# Mutating a minibinder against a Nitrospiraceae STAS domain-containing protein

The target is a STAS domain-containing protein from Nitrospiraceae.

Target sequence: MSAHDLYSKVAITKTKGVIVVTMQPDLDEEGFDTMCKVVLELTAKTKIKAVVLDFSAVDVLNLLEFQSVKAFLASVRLLGAKTAIVSLKAGSVVYLTEVQAETEGINYFFDLDEALQRFGDREAC

Starting minibinder sequence: MRISEEEFDRFFRLARILLSRYGVDLSEEKIRRYIEQFFKLQGPSSGEAEESIIAVAREIIIRYQPELADTLSEERLRRLVEEAQ

Modelled complex:
Amino acid sequence: MSAHDLYSKVAITKTKGVIVVTMQPDLDEEGFDTMCKVVLELTAKTKIKAVVLDFSAVDVLNLLEFQSVKAFLASVRLLGAKTAIVSLKAGSVVYLTEVQAETEGINYFFDLDEALQRFGDREAC
Amino acid sequence: MRISEEEFDRFFRLARILLSRYGVDLSEEKIRRYIEQFFKLQGPSSGEAEESIIAVAREIIIRYQPELADTLSEERLRRLVEEAQ
């Protein structure tokens, strides 16, 4: 899958050193893998402060998907960027609680604006 | 835990009211676990915590009564919260 084809299925934006990925519920395993490669390449090649995954369009994030997301974000952190998940819907919260998913190691914010405030406000450190 | 004990108790009472209205009888420990996980996974409070508890309660009710998925709205639950206050 080319980067052009990925952008038709997943919104990836970069502004002021923050990469924002808007997750889609119909993204299959190949598309997710391609998204990960694109974001990791961008993070390695440019000065990225943080990678933020926005789940506002996803009704329920299942355990297998969540584990894949955790592994991806761990790779991002190895490249020196901070990581966050934003806008998890109540269905995902209830499901992940019921299956006792391990949720440590990731920053969680209510929405994208809160994440951008947290990461964007530290420009002059 | 990122909320005050007073806010937690308020949200616990709201969750219990909503769940009991729809016949969902969860232990105090289980309701507490959902609320704690919710605030952990949604991050620091932004002042919309009541709406978030309503959404969590709806998802719990639907898990136990899936036939309500198409008819039980957050708006209806919000009205129940307003009536209880």

All structures and binding effects described here are computed predictions, which only experiments could confirm.

## Lys30Arg and Glu48Ser

What happens when the binder takes Lys30Arg in helix 2 and Glu48Ser in helix 3? The design ranks about the same as the start, which remains the working design. Arginine keeps the positive charge and the salt bridge to target Glu98. The shorter serine gives up packing against target Phe110, with no evident net cost to the pair.

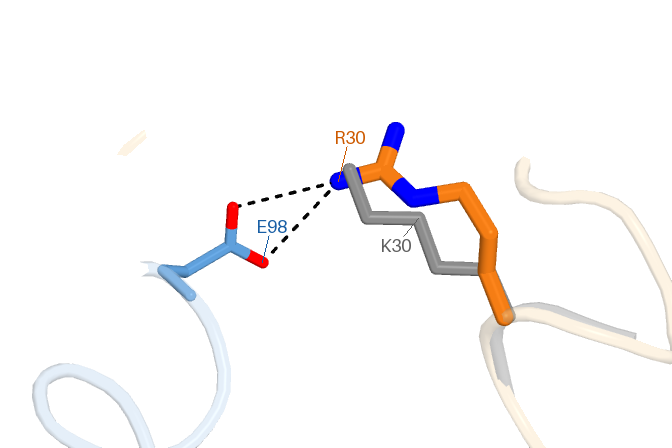
Lys30Arg beside target Glu98, with the old side chain in gray, the new one in orange and the target residue in blue. The close-ups each come from a single predicted structure, whose polar contacts are dashed; the text counts only contacts that most of the models share.

## Leu41Val

How does the binder respond to Leu41Val in helix 2? Predicted binding is weaker, so leucine stays. Both side chains sit against target Leu88, Val93, Thr103 and Tyr108. Valine is one carbon smaller and branches closer to the backbone, so it may fill this largely hydrophobic patch less snugly, or suit the helix less well.

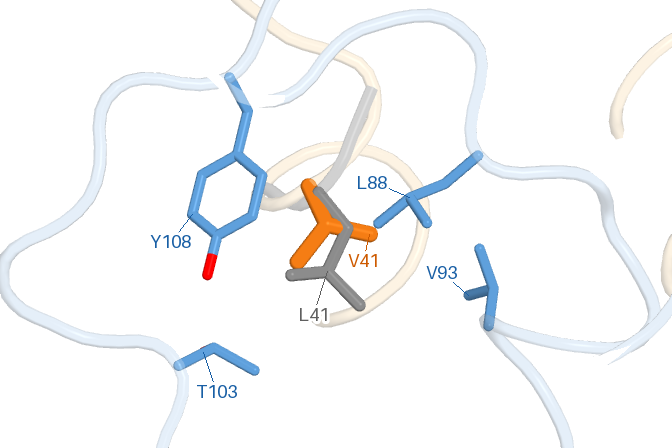
Leu41Val with target Leu88, Val93, Thr103 and Tyr108.

## Leu80Ile

Does Leu80Ile, in binder helix 4, make a difference? The ranking hardly moves, and the mutation is set aside. Neither residue makes lasting contact with the target, and this exchange between hydrophobic side chains of equal size appears to be tolerated away from the interface.

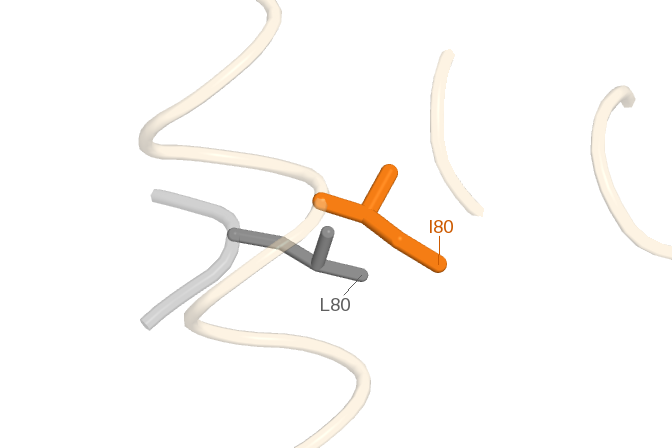
Leu80Ile, with no target residue near enough to be drawn.

## Glu48Asn

What does Glu48Asn do in helix 3? Predicted affinity is essentially unchanged, and the working design keeps glutamate. Like serine before it, asparagine removes the negative charge and no longer rests against target Phe110. Either that contact is worth little here, or shedding the charge makes up for its loss.

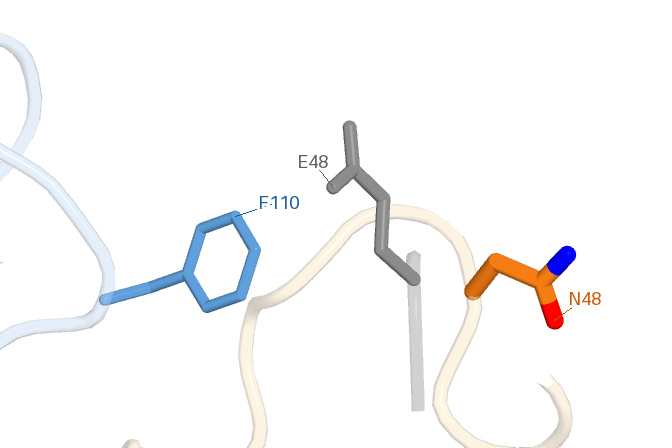
Glu48Asn with target Phe110.

## Glu59Pro

What follows from Glu59Pro, farther along helix 3? The design ranks worse and is dropped. Binder Glu59 lies against target Ala90, Gly91 and Val94, whereas proline reaches only Ala90 and Val94. Proline also lacks the backbone NH needed for helical hydrogen bonding, so strain in the helix may add to the lost contact.

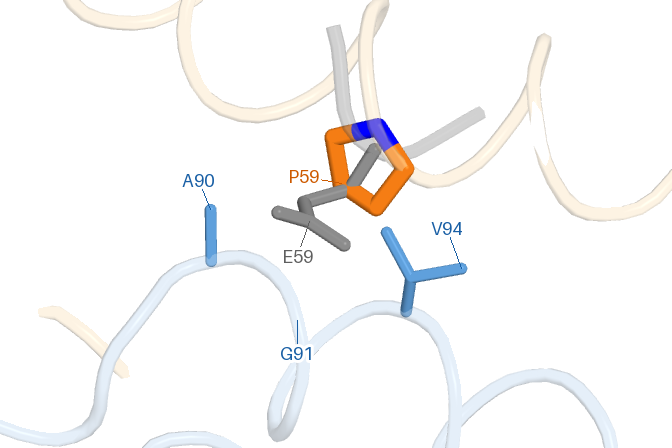
Glu59Pro with target Ala90, Gly91 and Val94.

## Pro44Arg

How does Pro44Arg fare in the loop between helices 2 and 3? Predicted binding stays about level, so proline is retained. In this working design, Pro44 has no consistent contact with the target. Arginine only grazes target Phe110 and Glu114, and its positive charge yields no salt bridge.

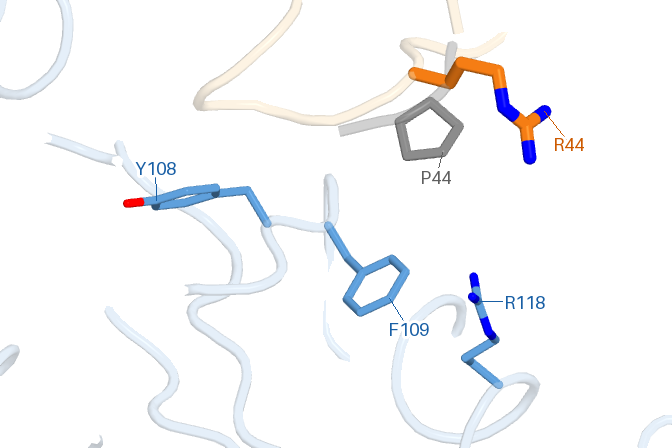
Pro44Arg with target Tyr108, Phe109 and Arg118.

## Phe38Tyr

What is the effect of adding a hydroxyl in helix 2 through Phe38Tyr? There is no clear predicted gain or loss, and phenylalanine stays. Both rings lean on target Val93, and tyrosine also reaches target Ala90. The hydroxyl forms no hydrogen bond with the target, which may be why the extra reach brings so little.

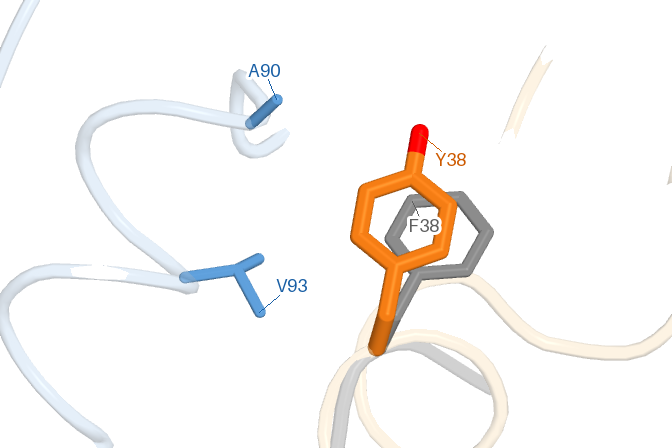
Phe38Tyr with target Ala90 and Val93.

## Ser52Ala

What about removing a hydroxyl in helix 3 through Ser52Ala? Predicted affinity rises, and this becomes the working design. Serine only brushes target Phe110 and alanine has no stable target contact, so direct contacts do not explain the result.

Elsewhere, binder Pro44 now settles against target Phe110, while binder Glu48 comes close to the like charge of target Asp111. Alanine favors helices more than serine does, and it may steady helix 3 and help seat the preceding loop, enough to outweigh any repulsion.

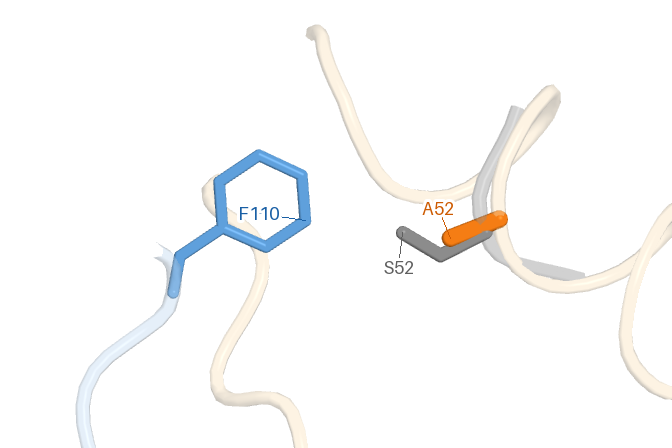
Ser52Ala with target Phe110.

## Gly43Ser and Glu48Gln

What comes of pairing Gly43Ser in the loop with Glu48Gln in helix 3? The design ranks better, and both mutations join the working design. Gly43 only skims target Phe110 and Glu114, but Ser43 hydrogen-bonds to the backbone of target Tyr108 and packs against Phe109.

Binder Gln48 keeps the contact with target Phe110, removes the negative charge near Asp111 and hydrogen-bonds to Glu114. A neutral amide with glutamate's reach plausibly suits this acidic neighborhood. Binder Lys40 also picks up packing against target Thr103. Since the mutations arrive together, neither can be given the credit alone.

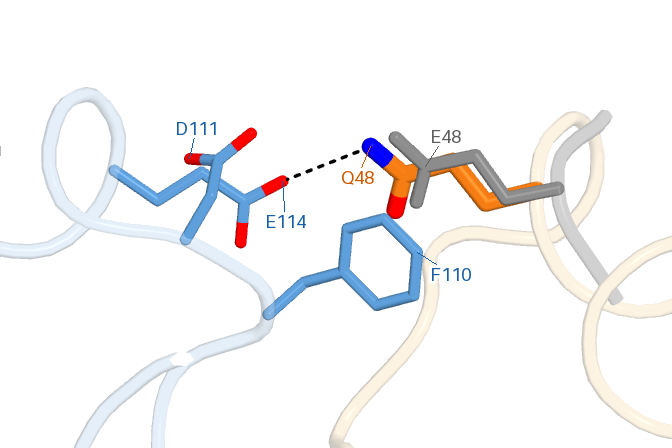
Glu48Gln with target Phe110, Asp111 and Glu114.

## Ala55Tyr

How does helix 3 take the much larger side chain of Ala55Tyr? The mutation is predicted to improve binding and is carried forward. Alanine and tyrosine both make only glancing contact with target Ala90, so the contacts leave the gain unexplained. The ring might help the binder's own packing, but that is conjecture.

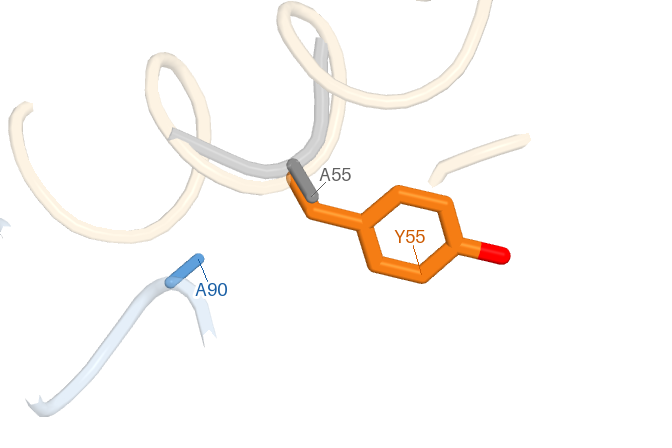
Ala55Tyr with target Ala90.

## Arg63Tyr

What does Arg63Tyr bring to the same helix? It brings a predicted loss, and arginine stays. Binder Arg63 both packs against target Glu98 and forms a salt bridge with it. Tyrosine preserves the packing but has no positive charge, which suggests that charge pairing is an important part of this contact.

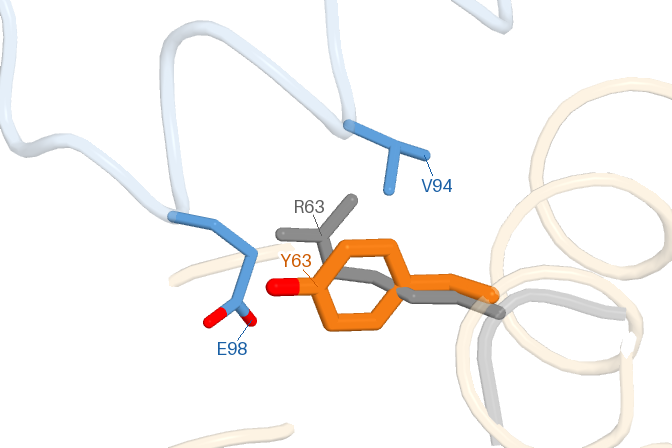
Arg63Tyr with target Val94 and Glu98.

## Tyr34Ile and Gln42Phe

Where does a design with Tyr34Ile and Gln42Phe, both in helix 2, rank? It ranks far worse, and neither mutation is kept. In the working design, Tyr34 lies across target Val94, Thr97 and Glu98 and hydrogen-bonds to Glu98. Binder Gln42 touches target Val93, hydrogen-bonds to the backbone of Leu88 and shares a backbone-to-backbone hydrogen bond with Phe110.

The mutant cannot be placed reliably on the target, so its contacts are unknown. Neither new side chain can replace the old side-chain hydrogen bonds, a possible cause, but the blame cannot be divided between them.

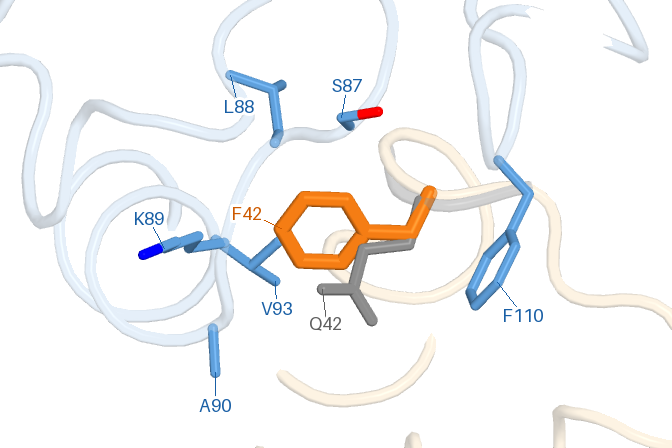
Gln42Phe, overlaid on the earlier design's pose, with target Ser87, Leu88, Lys89, Ala90, Val93 and Phe110.

## Ile60Phe

What happens when Ile60Phe puts an aromatic ring in helix 3? Predicted affinity falls sharply, so isoleucine remains. Ile60 rests on target Val94, while phenylalanine leaves that contact and just grazes target Glu98.

Binder Phe38 gains packing against target Ala90, Val93 and Val94. However, binder Lys30 loses its salt bridge to Glu98, Pro44 its contact with Phe110, and Gln48 its hydrogen bond to Glu114. Such widespread changes suggest that the ring is too bulky and shifts how the binder sits.

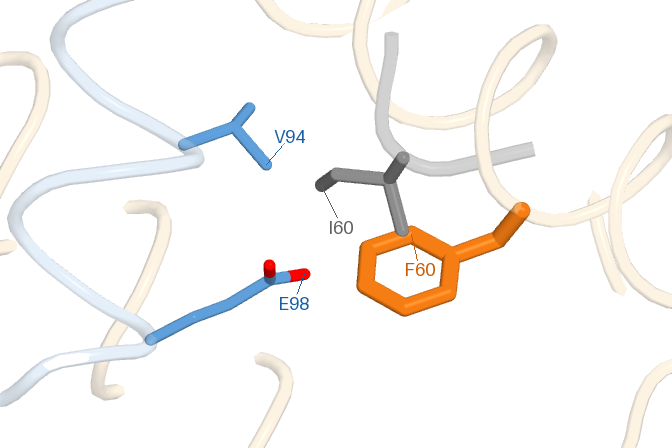
Ile60Phe with target Val94 and Glu98.

## Pro44Gln

How does the loop mutation Pro44Gln turn out? Predicted binding is far weaker, and proline is kept. Glutamine still packs against target Phe110, but binder Gln48 loses its hold on target Phe110 and Glu114, and binder Val56 parts from target Ala90.

Proline's rigid ring may shape the loop so that helix 3 meets the target. Pro44Arg makes little difference in the starting design, so this role may depend on the mutations adopted since, or on which residue replaces proline.

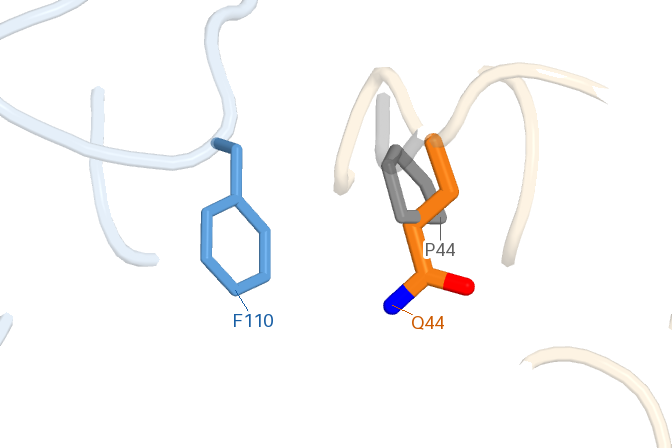
Pro44Gln with target Phe110.

## Ile60Leu

Does moving a side-chain branch with Ile60Leu matter in helix 3? The mutation is predicted to impair binding and is not adopted. Leucine still meets target Val94, but target Glu98 loses its salt bridge with binder Lys30 and its packing with binder Tyr34. Together with Ile60Phe, this suggests that the position depends on isoleucine's shape as well as its hydrophobicity.

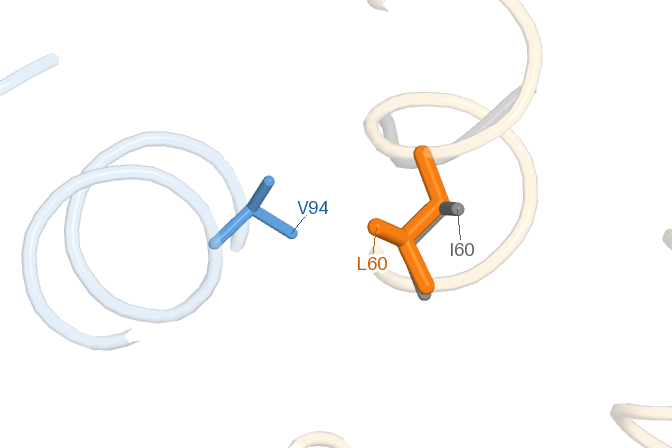
Ile60Leu with target Val94.

## Arg33Asn

What results from Arg33Asn in helix 2? The design ranks level with the working design, which stays as it is. Arginine lies against target Thr97, while the shorter, neutral asparagine scarcely reaches it. Neither that packing nor the charge at this position seems to contribute much.

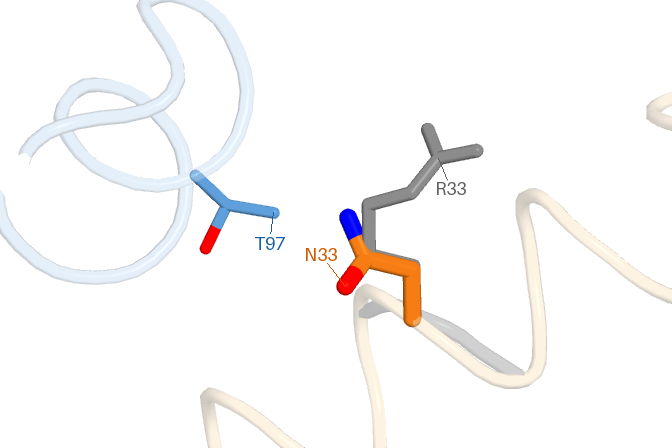
Arg33Asn with target Thr97.

## Tyr34Ala and Ser43Lys

How do Tyr34Ala in helix 2 and Ser43Lys in the loop fare together? The predicted loss is large, and both are discarded. No dependable model of the complex emerges, so only the old contacts offer clues.

Alanine removes the ring that covers target Val94, Thr97 and Glu98, along with its hydroxyl. Lysine puts a long, charged chain where the small Ser43 meets target Phe109 and the backbone of Tyr108. Both designs that replace binder Tyr34 rank far worse, which points to its importance, though each carries another mutation that could be responsible.

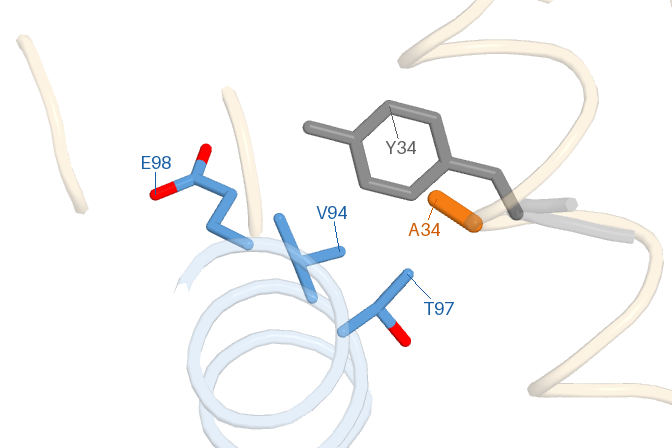
Tyr34Ala with target Val94, Thr97 and Glu98.

## Tyr55Phe

What changes with Tyr55Phe in helix 3? Predicted affinity holds about steady, and the working design keeps tyrosine. Either ring makes only marginal contact with target Ala90. The hydroxyl therefore looks dispensable, and the earlier gain over alanine probably comes from the ring or its bulk.

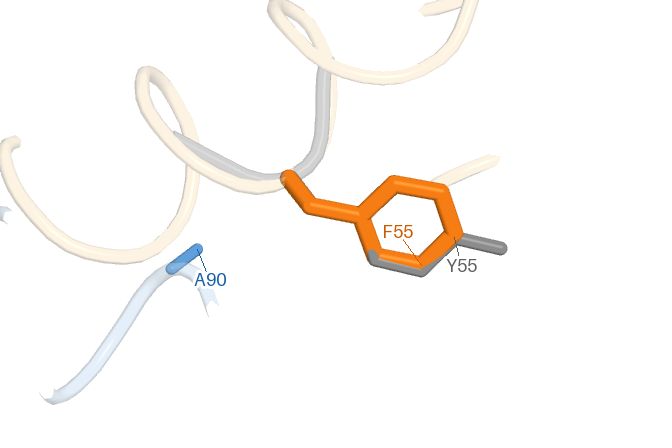
Tyr55Phe with target Ala90.

## Gly43Ser, Glu48Gln, Ser52Ala and Ala55Tyr together

The best design overall carries Gly43Ser, Glu48Gln, Ser52Ala and Ala55Tyr. It ranks far better than the start, and its interface is predicted with confidence.

Final sequence: MRISEEEFDRFFRLARILLSRYGVDLSEEKIRRYIEQFFKLQSPSSGQAEEAIIYVAREIIIRYQPELADTLSEERLRRLVEEAQ

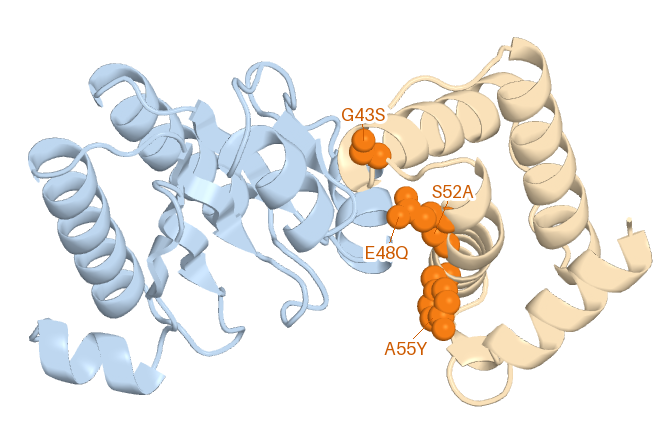
The whole final complex, with the target in pale blue, the binder in pale orange and the side chains that differ from the start as orange spheres.

## What this target wants from a binder

Along the target helix bearing Val93, Val94, Thr97 and Glu98, the predictions favor closely fitted hydrophobic side chains bordered by polar partners. On the binder, that means leucine over valine at 41, and isoleucine over leucine or phenylalanine at 60, with Val56 and Glu59 covering target Ala90. Target Glu98 is met by positive charges at binder positions 30 and 63, and by hydrogen bonds from binder Tyr34 and Tyr64. Binder Tyr34 and Gln42 look worth preserving, although neither is mutated alone.

Around target Tyr108 to Glu114, the predictions favor binder Ser43 and Gln48 together, a small hydrogen-bonding residue and a long neutral amide, with proline retained at 44. They also favor alanine at binder position 52 and an aromatic ring at 55, although neither has much direct contact with the target.

The predictions argue against proline at 59 within helix 3, a bulkier or differently branched side chain at 60, giving up the salt bridge at 63, and glutamine at 44 once the loop is seated. Binder positions 33, 38 and 80 tolerate the mutations tried, with no predicted gain.